Shaping a minibinder against a Streptomyces DUF3558 domain-containing protein

Here is the target: MTTRRLAAALLCTAVMAVTAGCSTPATVPADFCKVPVSKTALAPLIPHDGPVRQTYYATEGQPGAGCALSAGGHRVLFVAFATWDHDPDPGAWKGSAAPYKYAAERPVSFPGRAAIGSNGASVRALCTSPDTYMTFGIYFFGDRVENTPNGYKKLRPFIDDFVPKETKKFGCTR

And here is our 63-residue starting binder: MTIKEEFLEKFKEAEKKLKNPSLKVIVRVMLRFIEDLDDDMDPEEDEDLSSMYEFYEKIAKGQ

Co-folded model of the target and the binder:
Amino acid sequence: MTTRRLAAALLCTAVMAVTAGCSTPATVPADFCKVPVSKTALAPLIPHDGPVRQTYYATEGQPGAGCALSAGGHRVLFVAFATWDHDPDPGAWKGSAAPYKYAAERPVSFPGRAAIGSNGASVRALCTSPDTYMTFGIYFFGDRVENTPNGYKKLRPFIDDFVPKETKKFGCTR
Amino acid sequence: MTIKEEFLEKFKEAEKKLKNPSLKVIVRVMLRFIEDLDDDMDPEEDEDLSSMYEFYEKIAKGQ
């Protein structure tokens, strides 16, 4: 073994020891909001520093949930959704997307519509068996998505993965 | 009353005025999320929380 390799190993060890306040690395969770999630879709949204914490809020009197994810004590993601046996607001769809920066209607891979911006999304998912609607409010608080017109491209893979899994959990077979 | 509790009360009042049922559900869950935050934080100095409140308050007033 060369002196260079021993010195490099010692330097790495010494650097870790000198940084006595080492942060816990964030582990990309396999689940969010009690459904499995794609690590490929979720990892770009998760900061590198952990630990990752999740909180689940069961809705009262209506099928749905709220879910929050934090990393290293910082807010990253908040989702709220509910199920409906009718369209809860056929006339105000675009208005509910207004709080999200650069939000515009974007194509999604599931039956429904989404207005996706750089810091959140409003999603209306359709289910034809049973005949229901699911509405989602998604807020992204993290710093891994740029606040630009193209930021939505990082959120959309998560939405495409997550939303159909939640609709399936709440009984959608189509 | 803490600053967080005062913020929650204002947000609850905005929720009561909302007519859109989907927005009401989102805000109700959001209130529980905010309630879990540290009691000594100032939500009005938090850009995310203040902008969320201002949006729903504006919707509630404009209905």
């Amino acid at each position: 073994m060369t002196t260079r390799r021993l010195a490099a190993a010692l330097l790495c060890t010494a650097v870790m020891a000198v940084t006595a306040g080492c942060s816990t690395p964030a582990t990309v969770p396999a689940d969010f909001c009690k459904v499995p999630v794609s690590k490929t879709a979720l990892a770009p949204l998760i900061p590198h520093d952990g630990p990752v914490r999740q909180t689940y809020y069961a809705t009262e009197g209506q099928p749905g949930a709220g879910c929050a994810l934090s990393a290293g004590g910082h807010r990253v993601l908040f989702v709220a959704f509910a199920t409906w046996d009718h369209d809860p607001d056929p006339g105000a769809w675009k208005g509910s997307a207004a709080p999200y920066k650069y939000a515009a209607e974007r194509p999604v891979s599931f039956p429904g519509r989404a207005a996706i911006g750089s810091n959140g999304a409003s999603v209306r998912a359709l289910c034809t068996s049973p005949d229901t609607y699911m509405t989602f409010g998604i807020y992204f608080f993290g710093d891994r998505v740029e606040n630009t017109p193209n930021g939505y491209k990082k959120l959309r893979p998560f939405i495409d993965d997550f939303v159909p899994k939640e609709t399936k959990k709440f009984g959608c077979t189509r | 009353m803490t600053i967080k509790e005062e913020f929650l009360e204002k947000f609850k009042e905005a929720e009561k005025k909302l007519k859109n049922p989907s927005l009401k559900v989102i805000v109700r869950v959001m209130l529980r999320f905010i309630e879990d935050l540290d009691d000594d934080m100032d939500p009005e100095e938090d850009e995310d929380l203040s902008s969320m409140y201002e949006f729903y308050e504006k919707i509630a007033k404009g209905q």

The site is largely a face of strands, where the target's Tyr57, Phe78 and Tyr139 lie among small residues such as Gly66 and Ala80. Around it sit Arg75, Trp84 and a loop bearing Asp89. The binder lays its second helix across this face, with its third alongside.

Every structure and every effect on binding here is computed, and none is measured. Each step is compared with the best design so far, which we call the reference.

We begin with p.Val29Tyr, and we'd expect this variant to bind more strongly than the starting design. In the binder's second helix, valine rests against the target's Tyr57, Gly66, Phe78 and Ala80. Tyrosine leaves Phe78 but reaches Gly64 and Ala65, hydrogen bonding to the Gly64 backbone. Such small residues probably leave room for a ring and their backbone accessible. This becomes the reference.

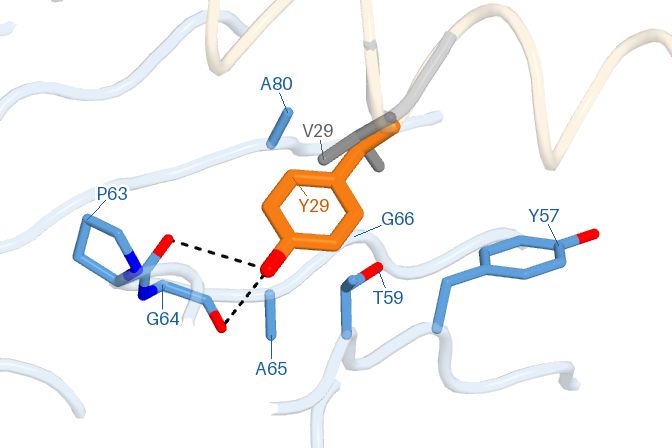
Here p.Val29Tyr is shown near Tyr57, Gly64 and Gly66, with the old side chain gray, the new one orange and target residues blue. Dashes in these pictures mark polar contacts in a single prediction; the text goes by what most predictions agree on, which may be fewer bonds.

Next is p.Arg28Gln/p.Tyr29Asn/p.Arg32Lys/p.Phe33Arg, which the modeled complex suggests loosens binding. The binder sits differently. Its Phe33 had nestled among the target's Tyr57, Ala68, Arg75, Phe78 and Phe141, whereas arginine keeps only Tyr57. Losing two aromatic rings is a plausible cause.

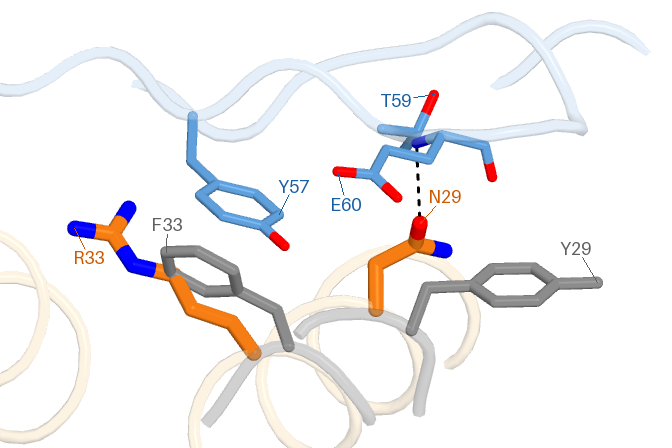
The changes p.Tyr29Asn/p.Phe33Arg appear with target Tyr57, Thr59 and Glu60, the old binder laid onto the new pose.

With p.Lys58Glu in place, the binder is predicted to match the reference. Neither side chain at this third-helix position holds a steady contact with the target, which may be why reversing the charge matters so little. We keep lysine.

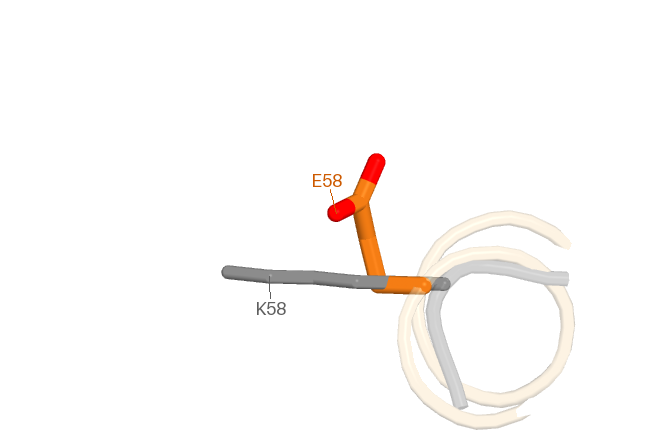
This is p.Lys58Glu, with no target residue near enough to draw.

Swapped into the reference, p.Leu37Gln/p.Asp48Asn/p.Met52Lys/p.Tyr56Phe severely impairs predicted binding. In the third helix, Lys52 loses methionine's contact with the target's Phe141, and Phe56 lacks the hydroxyl that bonded to the target's Tyr139. A charge beside these rings may be costly, though no change is tested alone.

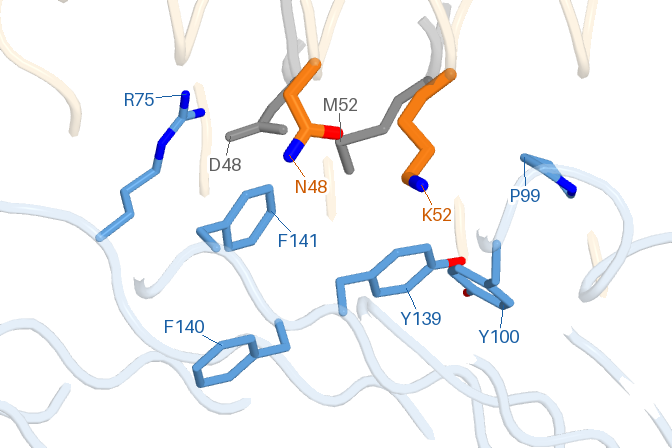
Target Arg75, Tyr139 and Phe141 are drawn around p.Asp48Asn/p.Met52Lys.

For p.Tyr29Asp/p.Phe33Met/p.Leu37Thr/p.Leu49Phe, we'd expect much weaker binding. Asp29 bonds to the target's Gly66 backbone but abandons Tyr57 and Ala80, while Met33 falls short of Phe141. The binder shifts, and its Asp46 loses a salt bridge to the target's Arg75. New polar contacts seem a poor exchange for ring packing.

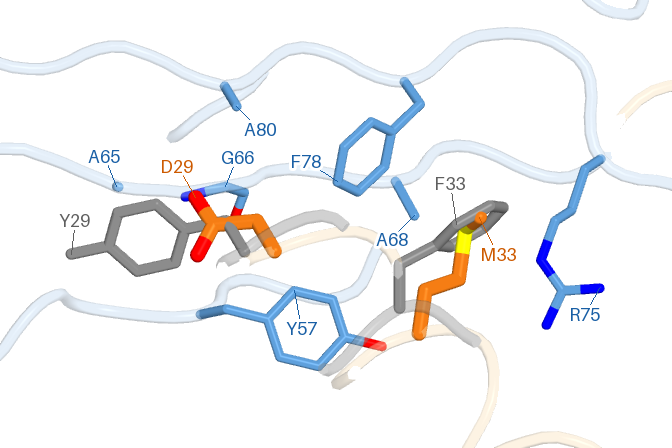
We see p.Tyr29Asp/p.Phe33Met beside target Tyr57, Gly66 and Phe78.

Modeling suggests that p.Pro21Ile/p.Tyr29Glu/p.Phe33Leu/p.Met41Arg greatly loosens binding. The binder cannot be placed reliably, so we have no new contacts to read. The rings at 29 and 33 are both gone again, which may contribute.

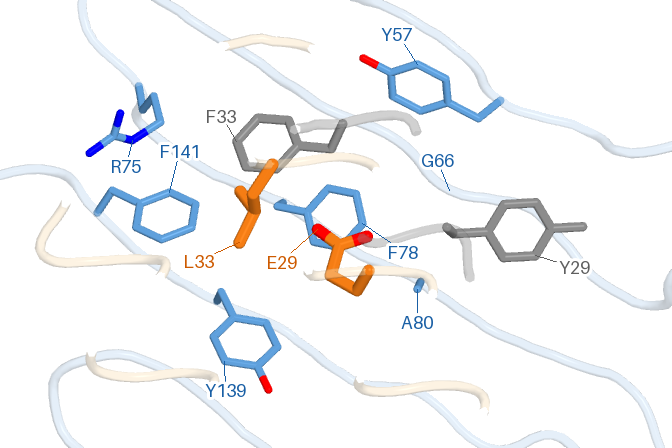
The variant is laid onto the earlier pose, showing p.Tyr29Glu/p.Phe33Leu by target Tyr57, Phe78 and Ala80.

With p.Pro21Ser/p.Tyr29Val/p.Met30Phe, the binder is predicted to fall far below the reference. Of the target residues tyrosine touched, Val29 retains just Ala80, and Phe30 keeps Phe78 but loses Tyr139. Ser21 gains contact with the target's Pro88 and Asp89, apparently too little to compensate.

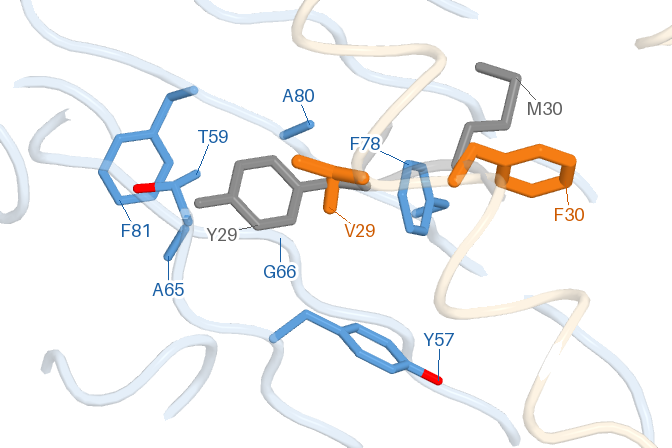
Target Tyr57, Phe78 and Ala80 accompany p.Tyr29Val/p.Met30Phe.

Introducing p.Pro21Val/p.Arg28Lys/p.Met30Leu/p.Phe33Leu impairs computed binding. Leu33 still meets the target's Tyr57 and Phe78, but no longer Ala68, Arg75 or Phe141, and the binder's Tyr29 loses its backbone partner. Leucine may be too small for this patch, although the other changes cloud that reading.

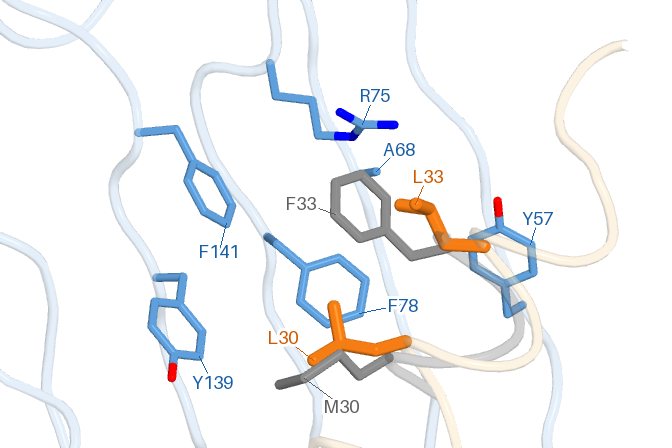
Here are p.Met30Leu/p.Phe33Leu with target Tyr57, Phe78 and Phe141.

For p.Tyr29Trp/p.Asp36Asn/p.Tyr56Met, we'd expect far weaker binding. No dependable arrangement emerges, so the cause stays open. All three original side chains made hydrogen bonds, to the target's Gly64, Tyr57 and Tyr139 respectively.

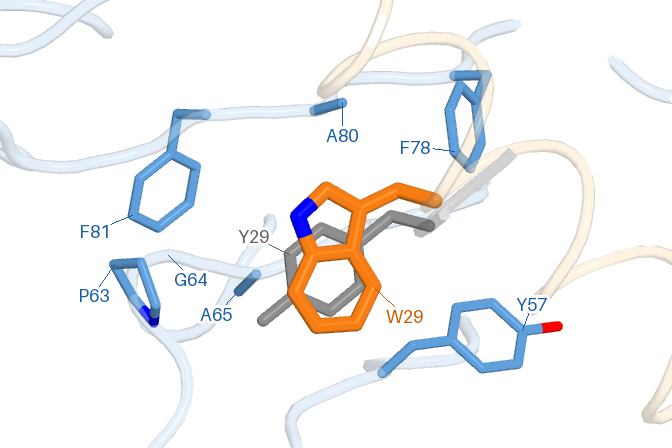
This view shows p.Tyr29Trp near target Tyr57, Gly64 and Ala80.

The modeled complex suggests that p.Pro21Arg/p.Ile26Phe/p.Met30Leu/p.Ser51Gly tightens binding. At the start of the second helix, proline touched the target's Trp84. Arg21 keeps that, adds Pro88, and hydrogen bonds to His86 and, through its own backbone, to Asp89. Phe26 extends isoleucine's hold on the target's Ala80 and Gly137 to Phe78, while Leu30 gives up Tyr139. We cannot divide the credit here, and all four changes enter the reference.

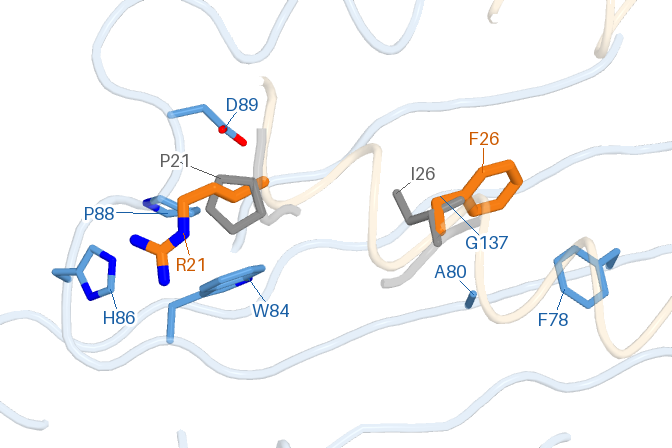
The changes p.Pro21Arg/p.Ile26Phe are shown with target Phe78, Trp84, His86 and Asp89.

With p.Arg21Val alone, the binder is predicted to underperform the new reference by a wide margin. Valine keeps the target's Trp84 and the backbone bond to Asp89, but loses His86 and Pro88. So arginine's long reach and polar tip probably matter, beyond anything its backbone offers.

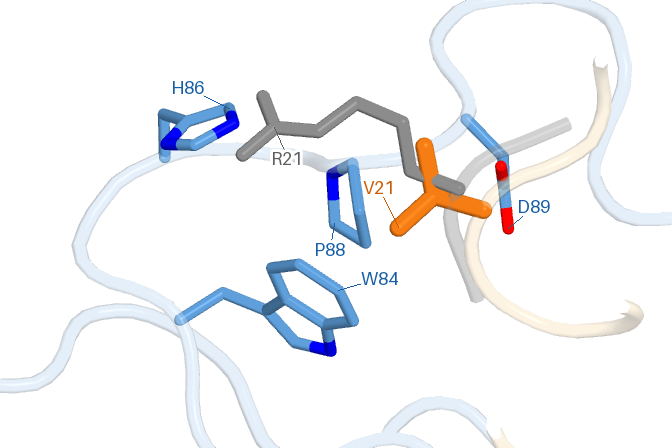
Target Trp84, His86, Pro88 and Asp89 surround p.Arg21Val.

Swapped in together, p.Ser22His/p.Tyr29Trp/p.Leu30Trp/p.Phe33Ile sharply impair modeled binding. Trp29 packs broadly but lacks tyrosine's hydrogen bond, which now goes to the target's Ala65 backbone. His22 loses serine's bonds to the target's Asp89, and Ile33 keeps only Tyr57 and Phe78. Trp30 reaches the target's Tyr139 and Phe141, but added bulk seems not to repay those losses.

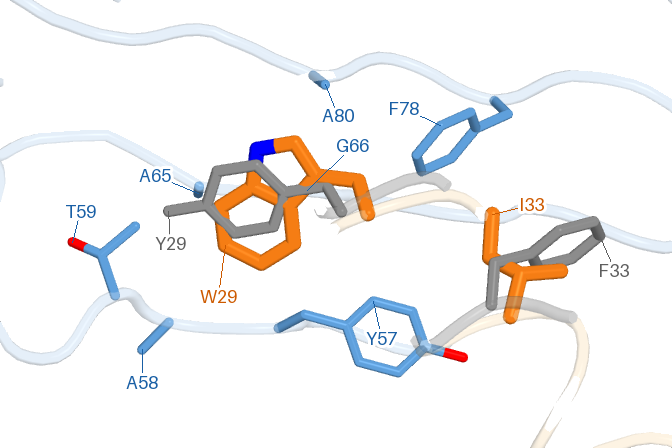
We see p.Tyr29Trp/p.Phe33Ile against target Tyr57, Ala65 and Phe78.

For p.Leu37Phe/p.Glu47Pro/p.Leu49Val, we'd expect stronger binding. In the loop after the second helix, leucine only grazed the target's Arg75, and Phe37 now lies against it, as aromatic rings often do with arginine. Pro47 and Val49 make no lasting target contact, though they could influence the binder's shape. The gain belongs to the set, which becomes the reference.

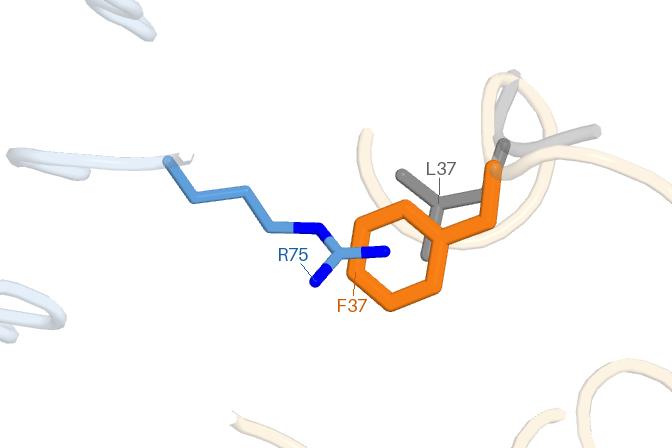
This is p.Leu37Phe beside the target's Arg75.

The model suggests that p.Phe37Tyr loosens binding. Tyrosine stays against the target's Arg75, adds His74, and hydrogen bonds to the backbone of Gly73, His74 and Arg75. These contacts don't explain the decline. Perhaps stripping water from the hydroxyl costs more than its bonds return.

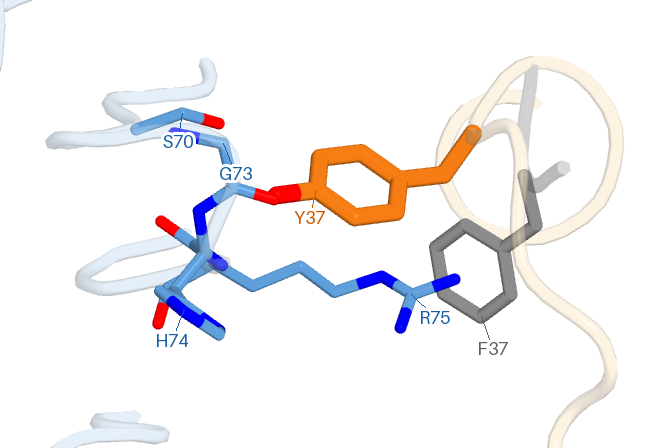
Target Gly73, His74 and Arg75 are drawn with p.Phe37Tyr.

With p.Val25Ile, the binder is predicted to be about level with the reference. Both side chains lean from the second helix onto the target's Trp84, and the extra carbon finds no new partner. Valine stays.

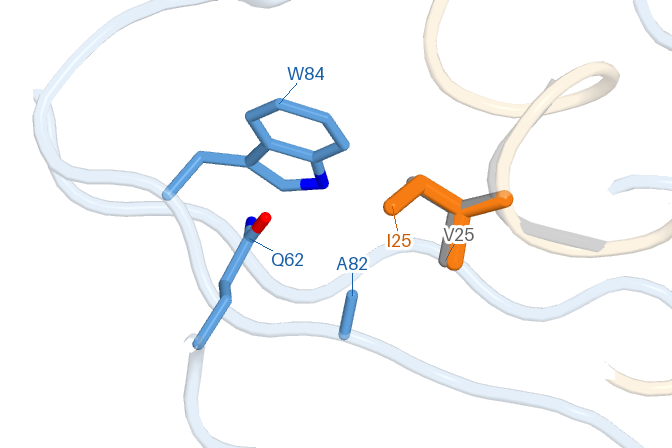
Here p.Val25Ile appears with target Gln62, Ala82 and Trp84.

Introducing p.Leu23Phe/p.Phe26Leu/p.Phe55Pro badly impairs predicted binding, and the binder's placement becomes uncertain. We have removed the ring at 26, and also the ring at 55 that covered the target's Pro99, Tyr100 and Tyr139. Proline could disrupt the third helix too, but these effects cannot be separated.

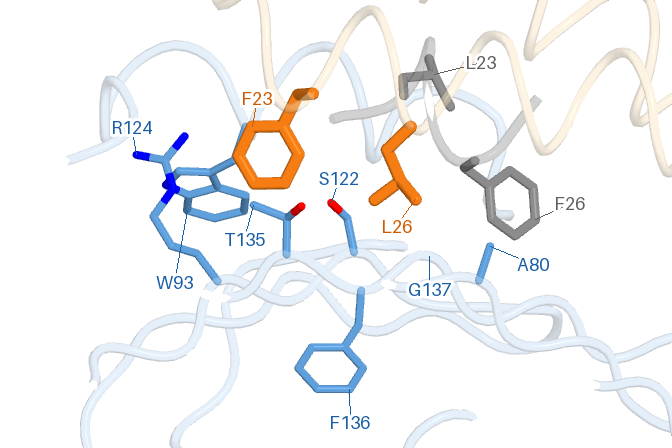
The view of p.Leu23Phe/p.Phe26Leu includes target Ala80, Trp93 and Gly137.

For p.Ser22Leu/p.Arg32His/p.Phe33Trp/p.Asp46Glu, we'd expect weaker binding. Trp33 keeps phenylalanine's partners, but Leu22 loses the bonds to the target's Asp89, His32 the bond to its Ala58 backbone, and Glu46 the salt bridge to its Arg75. These polar losses around the rim may be responsible.

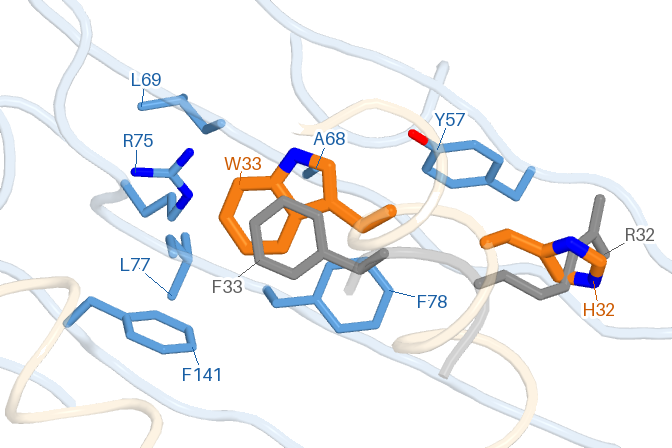
Target Tyr57, Arg75 and Phe78 are shown with p.Arg32His/p.Phe33Trp.

The modeled complex suggests that p.Lys19Arg/p.Leu23Phe/p.Arg32Lys/p.Glu54His leaves binding essentially unchanged. Phe23 keeps the target's Pro99 but loses Ser96, Lys32 keeps Tyr57 without the Ala58 bond, and His54 gives up a salt bridge to Lys101. Those contacts seem dispensable, at least in this combination. The reference stands.

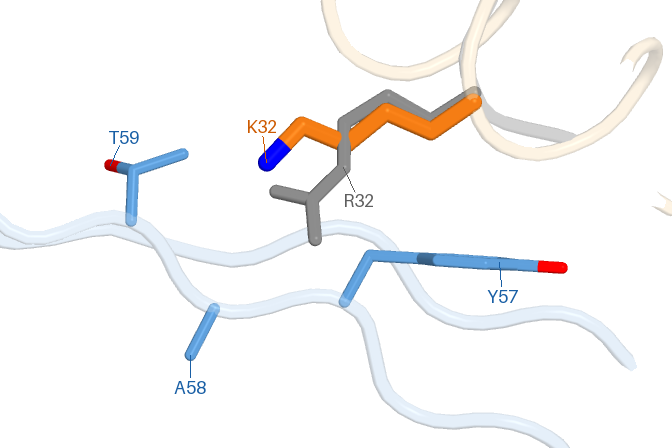
We see p.Arg32Lys near target Tyr57, Ala58 and Thr59.

The best design therefore carries p.Pro21Arg/p.Ile26Phe/p.Val29Tyr/p.Met30Leu/p.Leu37Phe/p.Glu47Pro/p.Leu49Val/p.Ser51Gly. It is predicted to bind far better than the start, with a confidently modeled interface.

Its sequence is: MTIKEEFLEKFKEAEKKLKNRSLKVFVRYLLRFIEDFDDDMDPEEDPDVSGMYEFYEKIAKGQ

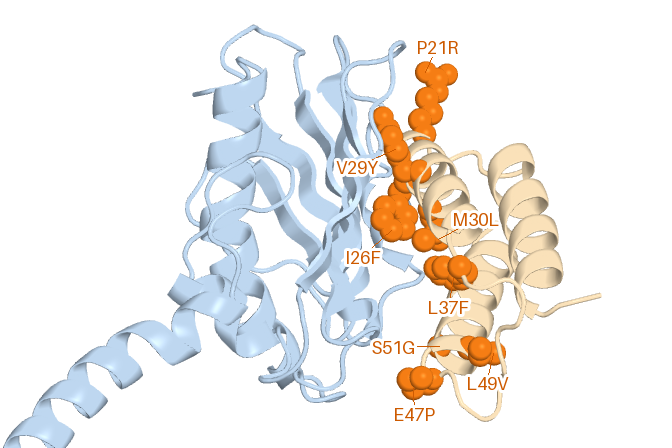
The whole final complex shows the target in pale blue, the binder in pale orange and the changed side chains as orange spheres.

So what does this target want? The predictions favor a row of aromatic side chains across its strands: tyrosine at binder position 29, where a ring can pack and a hydroxyl can find backbone, flanked by phenylalanines at 26 and 33. At one end they favor Arg21, reaching the target's Trp84, His86 and Pro88, with Ser22 bonding to Asp89. At the other they favor Phe37 and Asp46 against the target's Arg75, while the third helix contributes the nonpolar Met52 and Phe55. Positions 21, 29 and 37 have direct evidence from single changes; the rest is inferred from groups.

The predictions argue against valine at 21, tyrosine at 37 and, less directly, small or charged residues at 29 and 33. Positions 25 and 58 tolerate the replacements tried. And as position 37 shows, extra hydrogen bonds need not mean better predicted binding.